Scientist: How does a nanobody grip a patch of helices and loops where tyrosine rings lie among charged and small polar side chains? The target is an HTH araC/xylS-type domain-containing protein, possibly just one domain of it.

The target sequence is: METILYIKNMVCDRCKMAVSQTLQQLALHPLNVELGEVRIEETIDDRQRETLRRRLEALGFELLDDKKQQTIEQIKAAIIKLIRYTDGDSHMNLSDYLADRLHSDYSLLSKLFSEVTGLTIERYYIMQRIERVKELIRYDQQSLTEIAHQMNYSSVAYLSSQFKSVTGMTPTQFKNLKENTRKNLDQV

The starting nanobody is: ELQLVESGGGLVQAGGSLTVSCAASGRTFSIYAMAWSRQAPGKERELVAGINRGGSTYYADTVKGRFTISRDNAKNTLYLQMNSLKPEDTAMYYCAASDMEQAAVLGDFKYWGQGTQVTVSG

Structure prediction before any mutation:
């Protein structure tokens, strides 16, 4: 059974390597290390967690407590829900939506999120919006105009600009990728 | 808090030109991404032009090449120059601002003006 750990200040590649090395020294096996989140194969007891916490602290990292970890998970889940549920109701802007849903000051949420993940909440939100656009493109049942409308862009031009900002390429270039990516789209 | 007031709307003949402007007050204008949207009778509101903090501009396909968005941070004023106007450009035009660095959908915009009417007769 996997254990998920959130580690504050783990925002660079050297930082990730240091954390992975520390886990290996404690006989823990990292499965995935990204965005301030580490997944390990093992369950750990309170003594192992305290040992890990102390070693990470010596390197300048903070192992998040359960409350802070829950807050990060709630921010991510709320953003995904916001992107997927546009049921015709008025859409609050991102900061008001999160502050209302999590009953917390947005500046505090933003600070915690960036210290853990290395991304602003705004950037994470835009990245998740574009991941949804990628899904719709790969499904290949809609034109780019239809996707833009579904995702509440006023035009393909707005969608294309934001898509390129995130991915480095246009939606059309992404759609035209071949090889393994094209095979995966055909199976989805 | 940021307040936005549009002006410069009116009646224009098809093929004509018009500039609408938006005065901002209450906060430093330069930190906002800005946009113009419009709502024609019986239609949904749509973004027509945007300008981010860094000055990069975006246009809806229906207005590209005819409309120009610009901002004057010293005067806290946003402009939309509209050329080669068509009857289908008839709408209430709204100024909008976002505290996001990059804003691309209506829901990204937090502050809105009350609008200025542009009517294009043919």
């Amino acid at each position: 059974m996997e254990t998920i750990l959130y580690i504050k200040n783990m925002v660079c590649d050297r930082c990730k390597m240091a954390v992975s090395q520390t886990l290996q020294q404690l006989a823990l096996h990292p499965l995935n290390v990204e965005l301030g989140e580490v997944r390990i194969e093992e369950t750990i007891d309170d003594r192992q967690r305290e040992t890990l916490r102390r070693r990470l602290e010596a390197l300048g990292f903070e192992l998040l407590d359960d409350k802070k970890q829950q807050t990060i998970e709630q921010i991510k889940a709320a953003i995904i829900k916001l992107i997927r549920y546009t049921d015709g109701d008025s859409h609050m802007n991102l900061s008001d939506y999160l502050a209302d849903r999590l009953h917390s000051d947005y500046s505090l949420l933003s600070k915690l999120f960036s210290e853990v993940t290395g991304l602003t909440i705004e950037r994470y939100y835009i990245m998740q919006r574009i991941e949804r656009v990628k899904e719709l493109i790969r499904y290949d049942q809609q034109s780019l105009t239809e996707i833009a409308h579904q995702m509440n862009y006023s035009s393909v031009a707005y969608l294309s600009s934001q898509f390129k900002s995130v991915t480095g390429m246009t939606p059309t270039q992404f759609k035209n990728l071949k090889e393994n990516t094209r095979k995966n789209l055909d199976q989805v | 808090e940021l307040q936005l007031v549009e002006s410069g709307g009116g009646l224009v003949q098809a093929g004509g030109s018009l500039t609408v402007s938006c005065a901002a007050s209450g906060r430093t204008f330069s930190i906002y991404a800005m946009a113009w949207s419009r709502q024609a009778p019986g239609k949904e509101r749509e973004l027509v032009a945007g300008i981010n903090r860094g000055g990069s501009t975006y246009y809806a396909d229906t207005v590209k090449g005819r409309f120009t968005i610009s901002r004057d941070n010293a005067k806290n004023t946003l402009y939309l120059q509209m050329n080669s106007l068509k009857p289908e450009d008839t709408a209430m035009y709204y100024c909008a601002a976002s505290d996001m660095e990059q804003a691309a959908v209506l829901g990204d915009f937090k502050y809105w003006g009350q609008g200025t009417q542009v009517t294009v007769s043919g």

Colleague: Structures and binding effects alike are computed, not measured, and each verdict reflects how a structure prediction model rates the interface. Numbering is sequential along each chain, with no antibody scheme.

Scientist: What does A104V in the binder's CDR3 do?

Colleague: It ranks lower than the start, which remains our reference, the best design so far. Alanine rests against target Y153, while the valine mutant has no reliable pose. Branching right beside the backbone may fit poorly here.

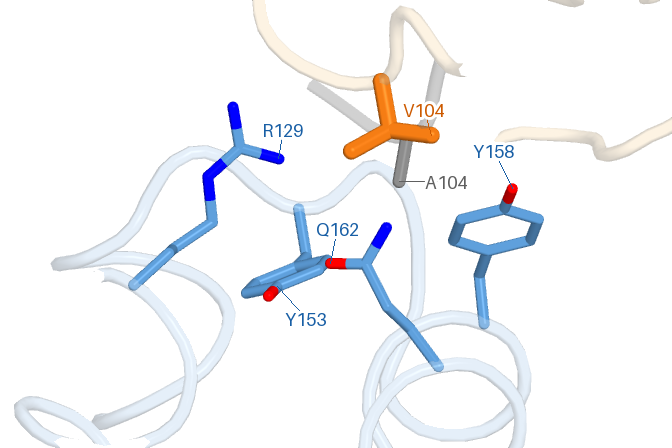
A104V near target Y153 and Y158, with the old side chain gray, the new one orange and target residues blue. The close-ups each come from a single predicted structure, whose polar contacts are dashed; only those that persist from model to model count as bonds in the text.

Scientist: And G107T, in the same loop?

Colleague: The modelled interaction gets stronger, making this the reference. Glycine only grazes target M92 and N93, whereas threonine settles against target S90 and H91, plausibly by giving that loop a side chain to meet. Binder Y59 also gains a backbone hydrogen bond to target S155.

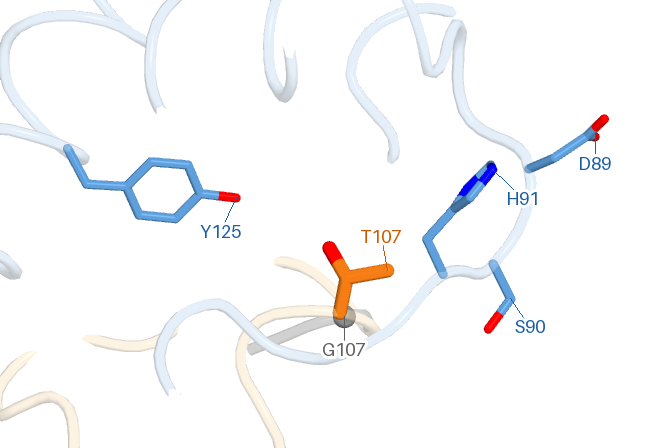
G107T with target S90 and H91.

Scientist: What about M100Q in CDR3?

Colleague: It is predicted to bind far worse. Methionine nestles among target E122, Y125 and I126, and the mutant cannot be placed confidently. Glutamine has similar reach, but its polar amide probably suits the ring and hydrocarbon there poorly.

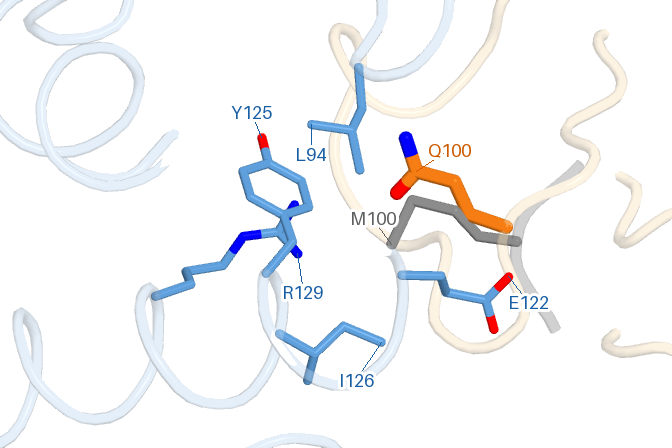
M100Q with target E122, Y125 and I126.

Scientist: How does G50L in CDR2 fare?

Colleague: It ranks far lower. Glycine has a backbone hydrogen bond with target Y158, and with leucine no dependable pose emerges. A bulky, wholly nonpolar side chain may be awkward here.

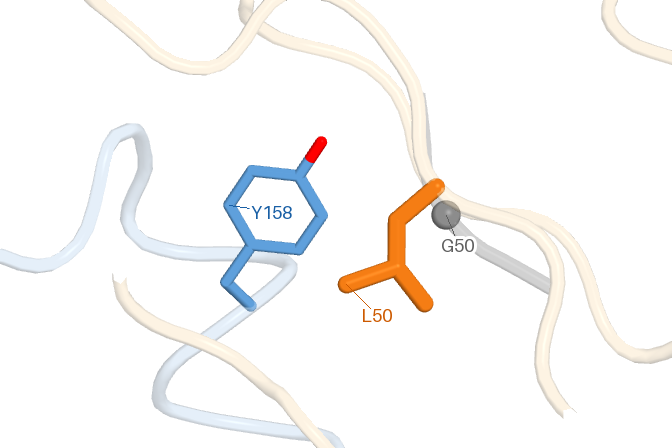
G50L beside target Y158.

Scientist: Suppose Y58V in CDR2 comes with M100G and Q102N in CDR3?

Colleague: The combination is computed to be very unfavorable. In the reference, binder Y58 lies against target Y158 and S161, hydrogen bonding to the serine, binder M100 meets the target Y125 patch, and binder Q102 hydrogen bonds to target S165. The mutant's placement is uncertain, and this result cannot apportion blame.

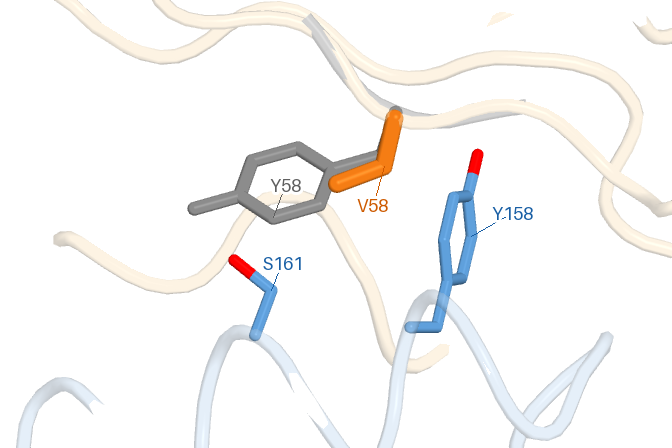
Y58V with target Y158 and S161.

Scientist: And L106Q, D108Y and K110N together in CDR3?

Colleague: That mutant ranks far worse. Binder L106 has no stable contact, but D108 forms a salt bridge with target R129, and K110 touches target N93 and hydrogen bonds to target S95. No trustworthy pose remains. Removing both charges could matter, though no change is isolated.

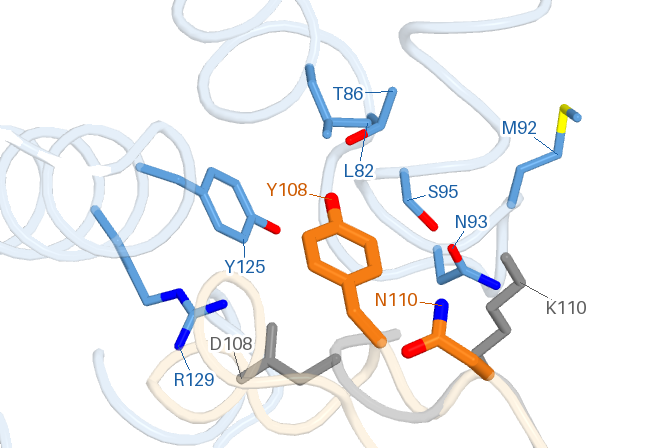
K110N and D108Y with target N93, S95 and R129.

Scientist: What happens with Y32K in CDR1?

Colleague: It ranks higher and joins G107T in the reference. Neither side chain holds a steady target contact, so the effect may be indirect. Binder D99 gains a hydrogen bond to target S95, and binder Q102 a backbone hydrogen bond to target E122.

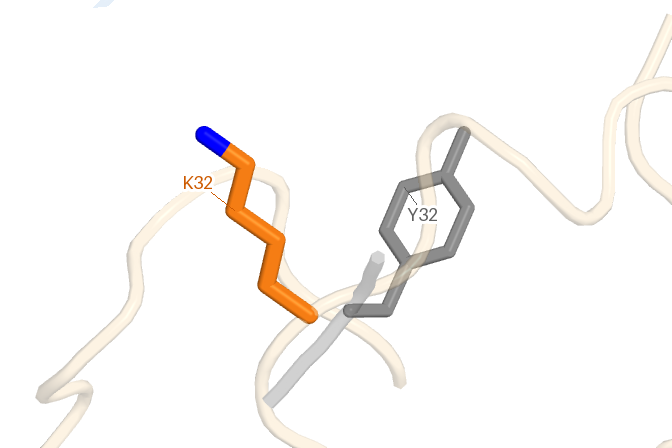
Y32K, with no target residue close enough to draw.

Scientist: What about A103L in CDR3?

Colleague: The modelled interaction gets much weaker. Alanine merely brushes target Y158, and the leucine mutant has no convincing pose. So faint a contact does not explain the loss.

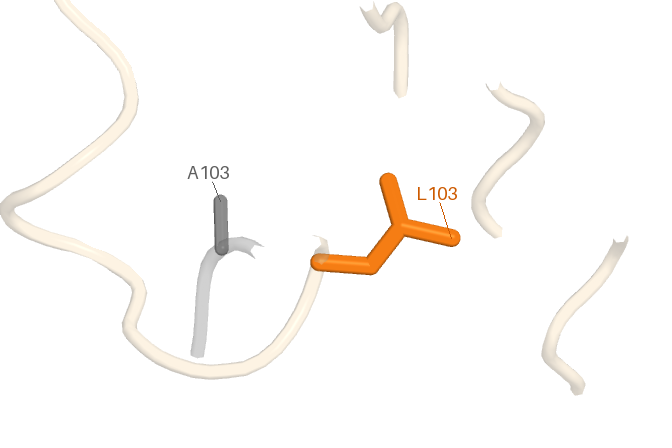
A103L, with no target residue within drawing range.

Scientist: How do D99Y, M100F and T107G do together?

Colleague: They rank far lower. The changes replace the side chains meeting target S95, the target Y125 patch and target H91, respectively, and leave the pose unresolved. Two new rings might crowd CDR3, but their effects cannot be separated from losing the threonine.

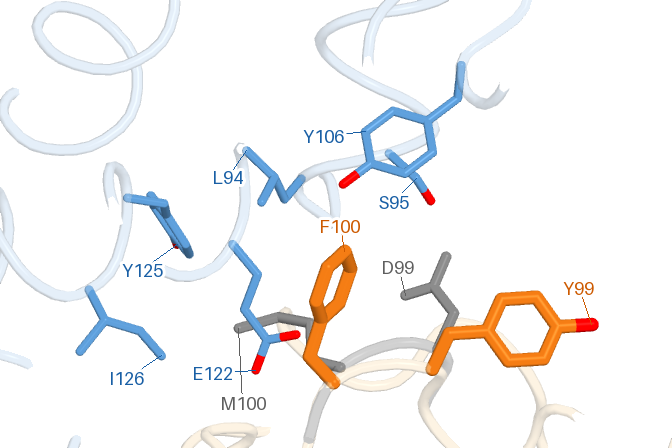
M100F and D99Y with target S95, E122, Y125 and I126.

Scientist: And V105Y in CDR3?

Colleague: Predicted binding is much worse. Valine fits against target R129, N152 and Y153, while the tyrosine mutant cannot be positioned reliably. That niche probably suits a compact nonpolar group better than a long phenol.

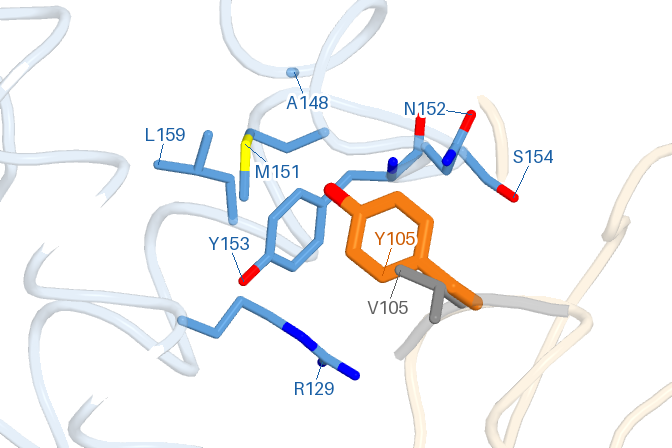
V105Y with target R129, N152 and Y153.

Scientist: What does D108E do?

Colleague: It ranks far worse. Aspartate pairs with target R129, and although glutamate keeps the charge, it yields no secure pose. The extra methylene may misplace the carboxylate.

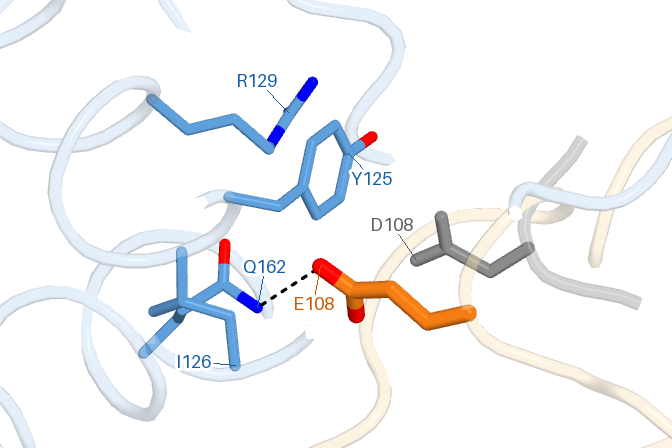
D108E with target Y125 and R129.

Scientist: And D108Q?

Colleague: This is also computed to be strongly unfavorable. Neutral glutamine cannot form the salt bridge to target R129, and the pose is again uncertain. Both replacements are longer than aspartate, suggesting that reach matters, perhaps alongside charge.

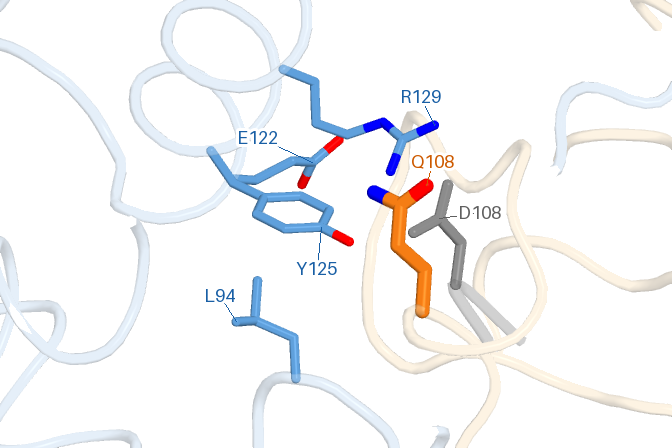
D108Q with target E122, Y125 and R129.

Scientist: What about Y58V alone?

Colleague: It is predicted to bind better and enters the reference. Valine keeps tyrosine's packing against target Y158 and S161, while binder A104 gains contact with target Q162. The smaller side chain may let the surfaces settle together.

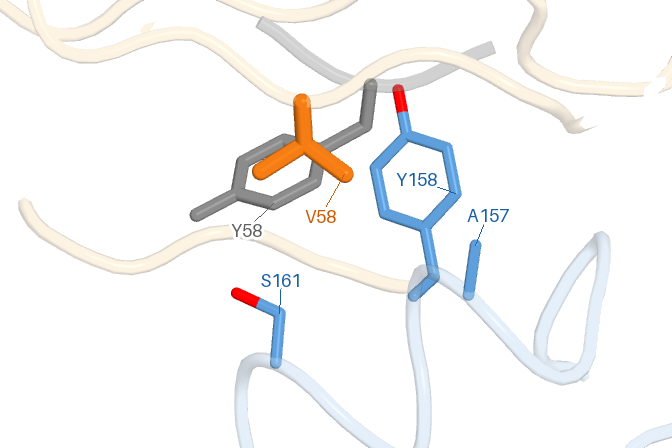
Y58V with target A157, Y158 and S161.

Scientist: And Q102N alone?

Colleague: It ranks about level, so the reference keeps glutamine. Asparagine retains a backbone hydrogen bond to target Q162 but loses one to target E122, along with packing against target I126. Binder E101 also loses its backbone bond to E122, and binder D99 comes near that like charge. New contacts, binder V58 with target A157 and binder M100 with target L94, may compensate. M100G now looks the likeliest culprit in the earlier triple, though the backgrounds differ.

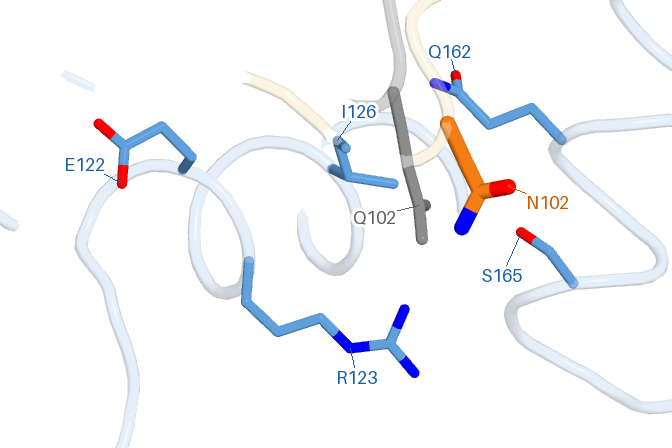
Q102N with target E122, I126 and Q162.

Scientist: How does D99L fare?

Colleague: The modelled interaction weakens. Leucine gives up the hydrogen bond to target S95 and finds no lasting partner. Binder K110 loses its salt bridge with target D96, and binder E101 its backbone bond to target E122. Added packing elsewhere, against target L94, Y158 and S165, apparently cannot repay those polar losses.

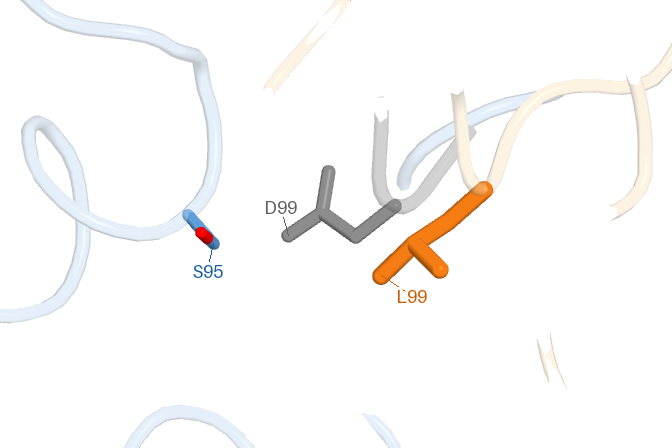
D99L beside target S95.

Scientist: What about G50N and Y59H in CDR2, with A104F in CDR3?

Colleague: The mutant ranks better, and all three carry forward. Phenylalanine keeps alanine's contacts with target Y153 and Q162 and extends to target Y158 and S161. Asparagine lies against Y158 in place of glycine's backbone bond, and histidine skims that ring where tyrosine skimmed target A157. A flat ring may suit these tyrosines better than valine, and an amide may suit position 50 better than leucine, but no single change can take the credit.

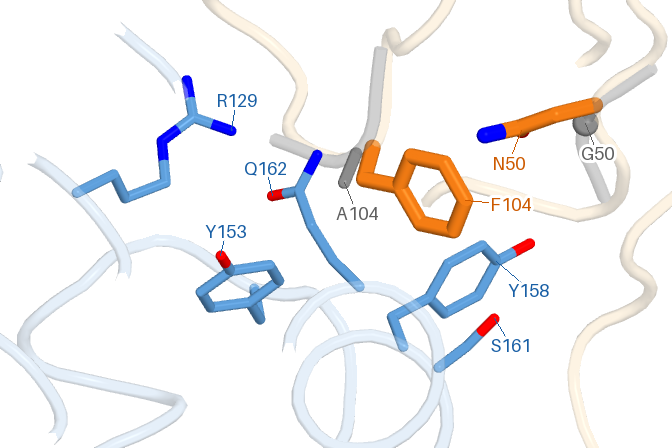
A104F and G50N with target Y153, Y158, S161 and Q162.

Scientist: And L106P in CDR3?

Colleague: It ranks much lower. Both residues only graze target N152. Binder Q102 loses its packing against target I126, but Q102N sheds that contact without evident cost, so contacts explain little. Proline's restricted backbone may distort the loop.

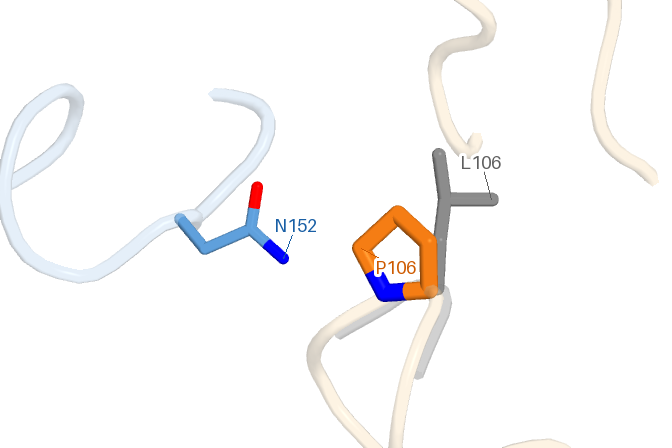
L106P beside target N152.

Scientist: Which design is best overall?

Colleague: The one carrying Y32K, G50N, Y58V, Y59H, A104F and G107T. It ranks far higher than the start, with moderate confidence in its predicted interface.

Its sequence is: ELQLVESGGGLVQAGGSLTVSCAASGRTFSIKAMAWSRQAPGKERELVANINRGGSTVHADTVKGRFTISRDNAKNTLYLQMNSLKPEDTAMYYCAASDMEQAFVLTDFKYWGQGTQVTVSG

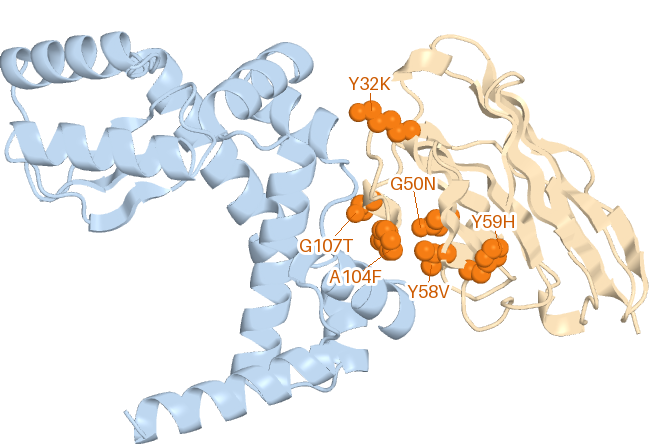
The final complex, with the target pale blue, the binder pale orange and side chains that differ from the start as orange spheres.

Scientist: So what does this target want from a binder?

Colleague: The predictions favor a CDR3 that combines fitted nonpolar packing with precise polar contacts. For packing, they favor flexible M100 against target Y125 and I126, compact V105 against target R129, N152 and Y153, and small T107 by the target's H91 loop. Around target Y158, they favor valine at 58 and, as a set, aromatic F104 with N50 and H59, while binder framework L47 also touches that ring. The preferred polar pairs are the binder's short, acidic D108 with target R129, D99 with target S95, and basic K110 with target D96, plus backbone bonds from binder 101 and 102 to target E122. Lysine at 32 seems to help indirectly.

In the binder, the predictions argue against a polar amide at 100, a longer side chain at 108, tyrosine at 105, valine at 104, proline at 106, and leucine at 50, 99 or 103.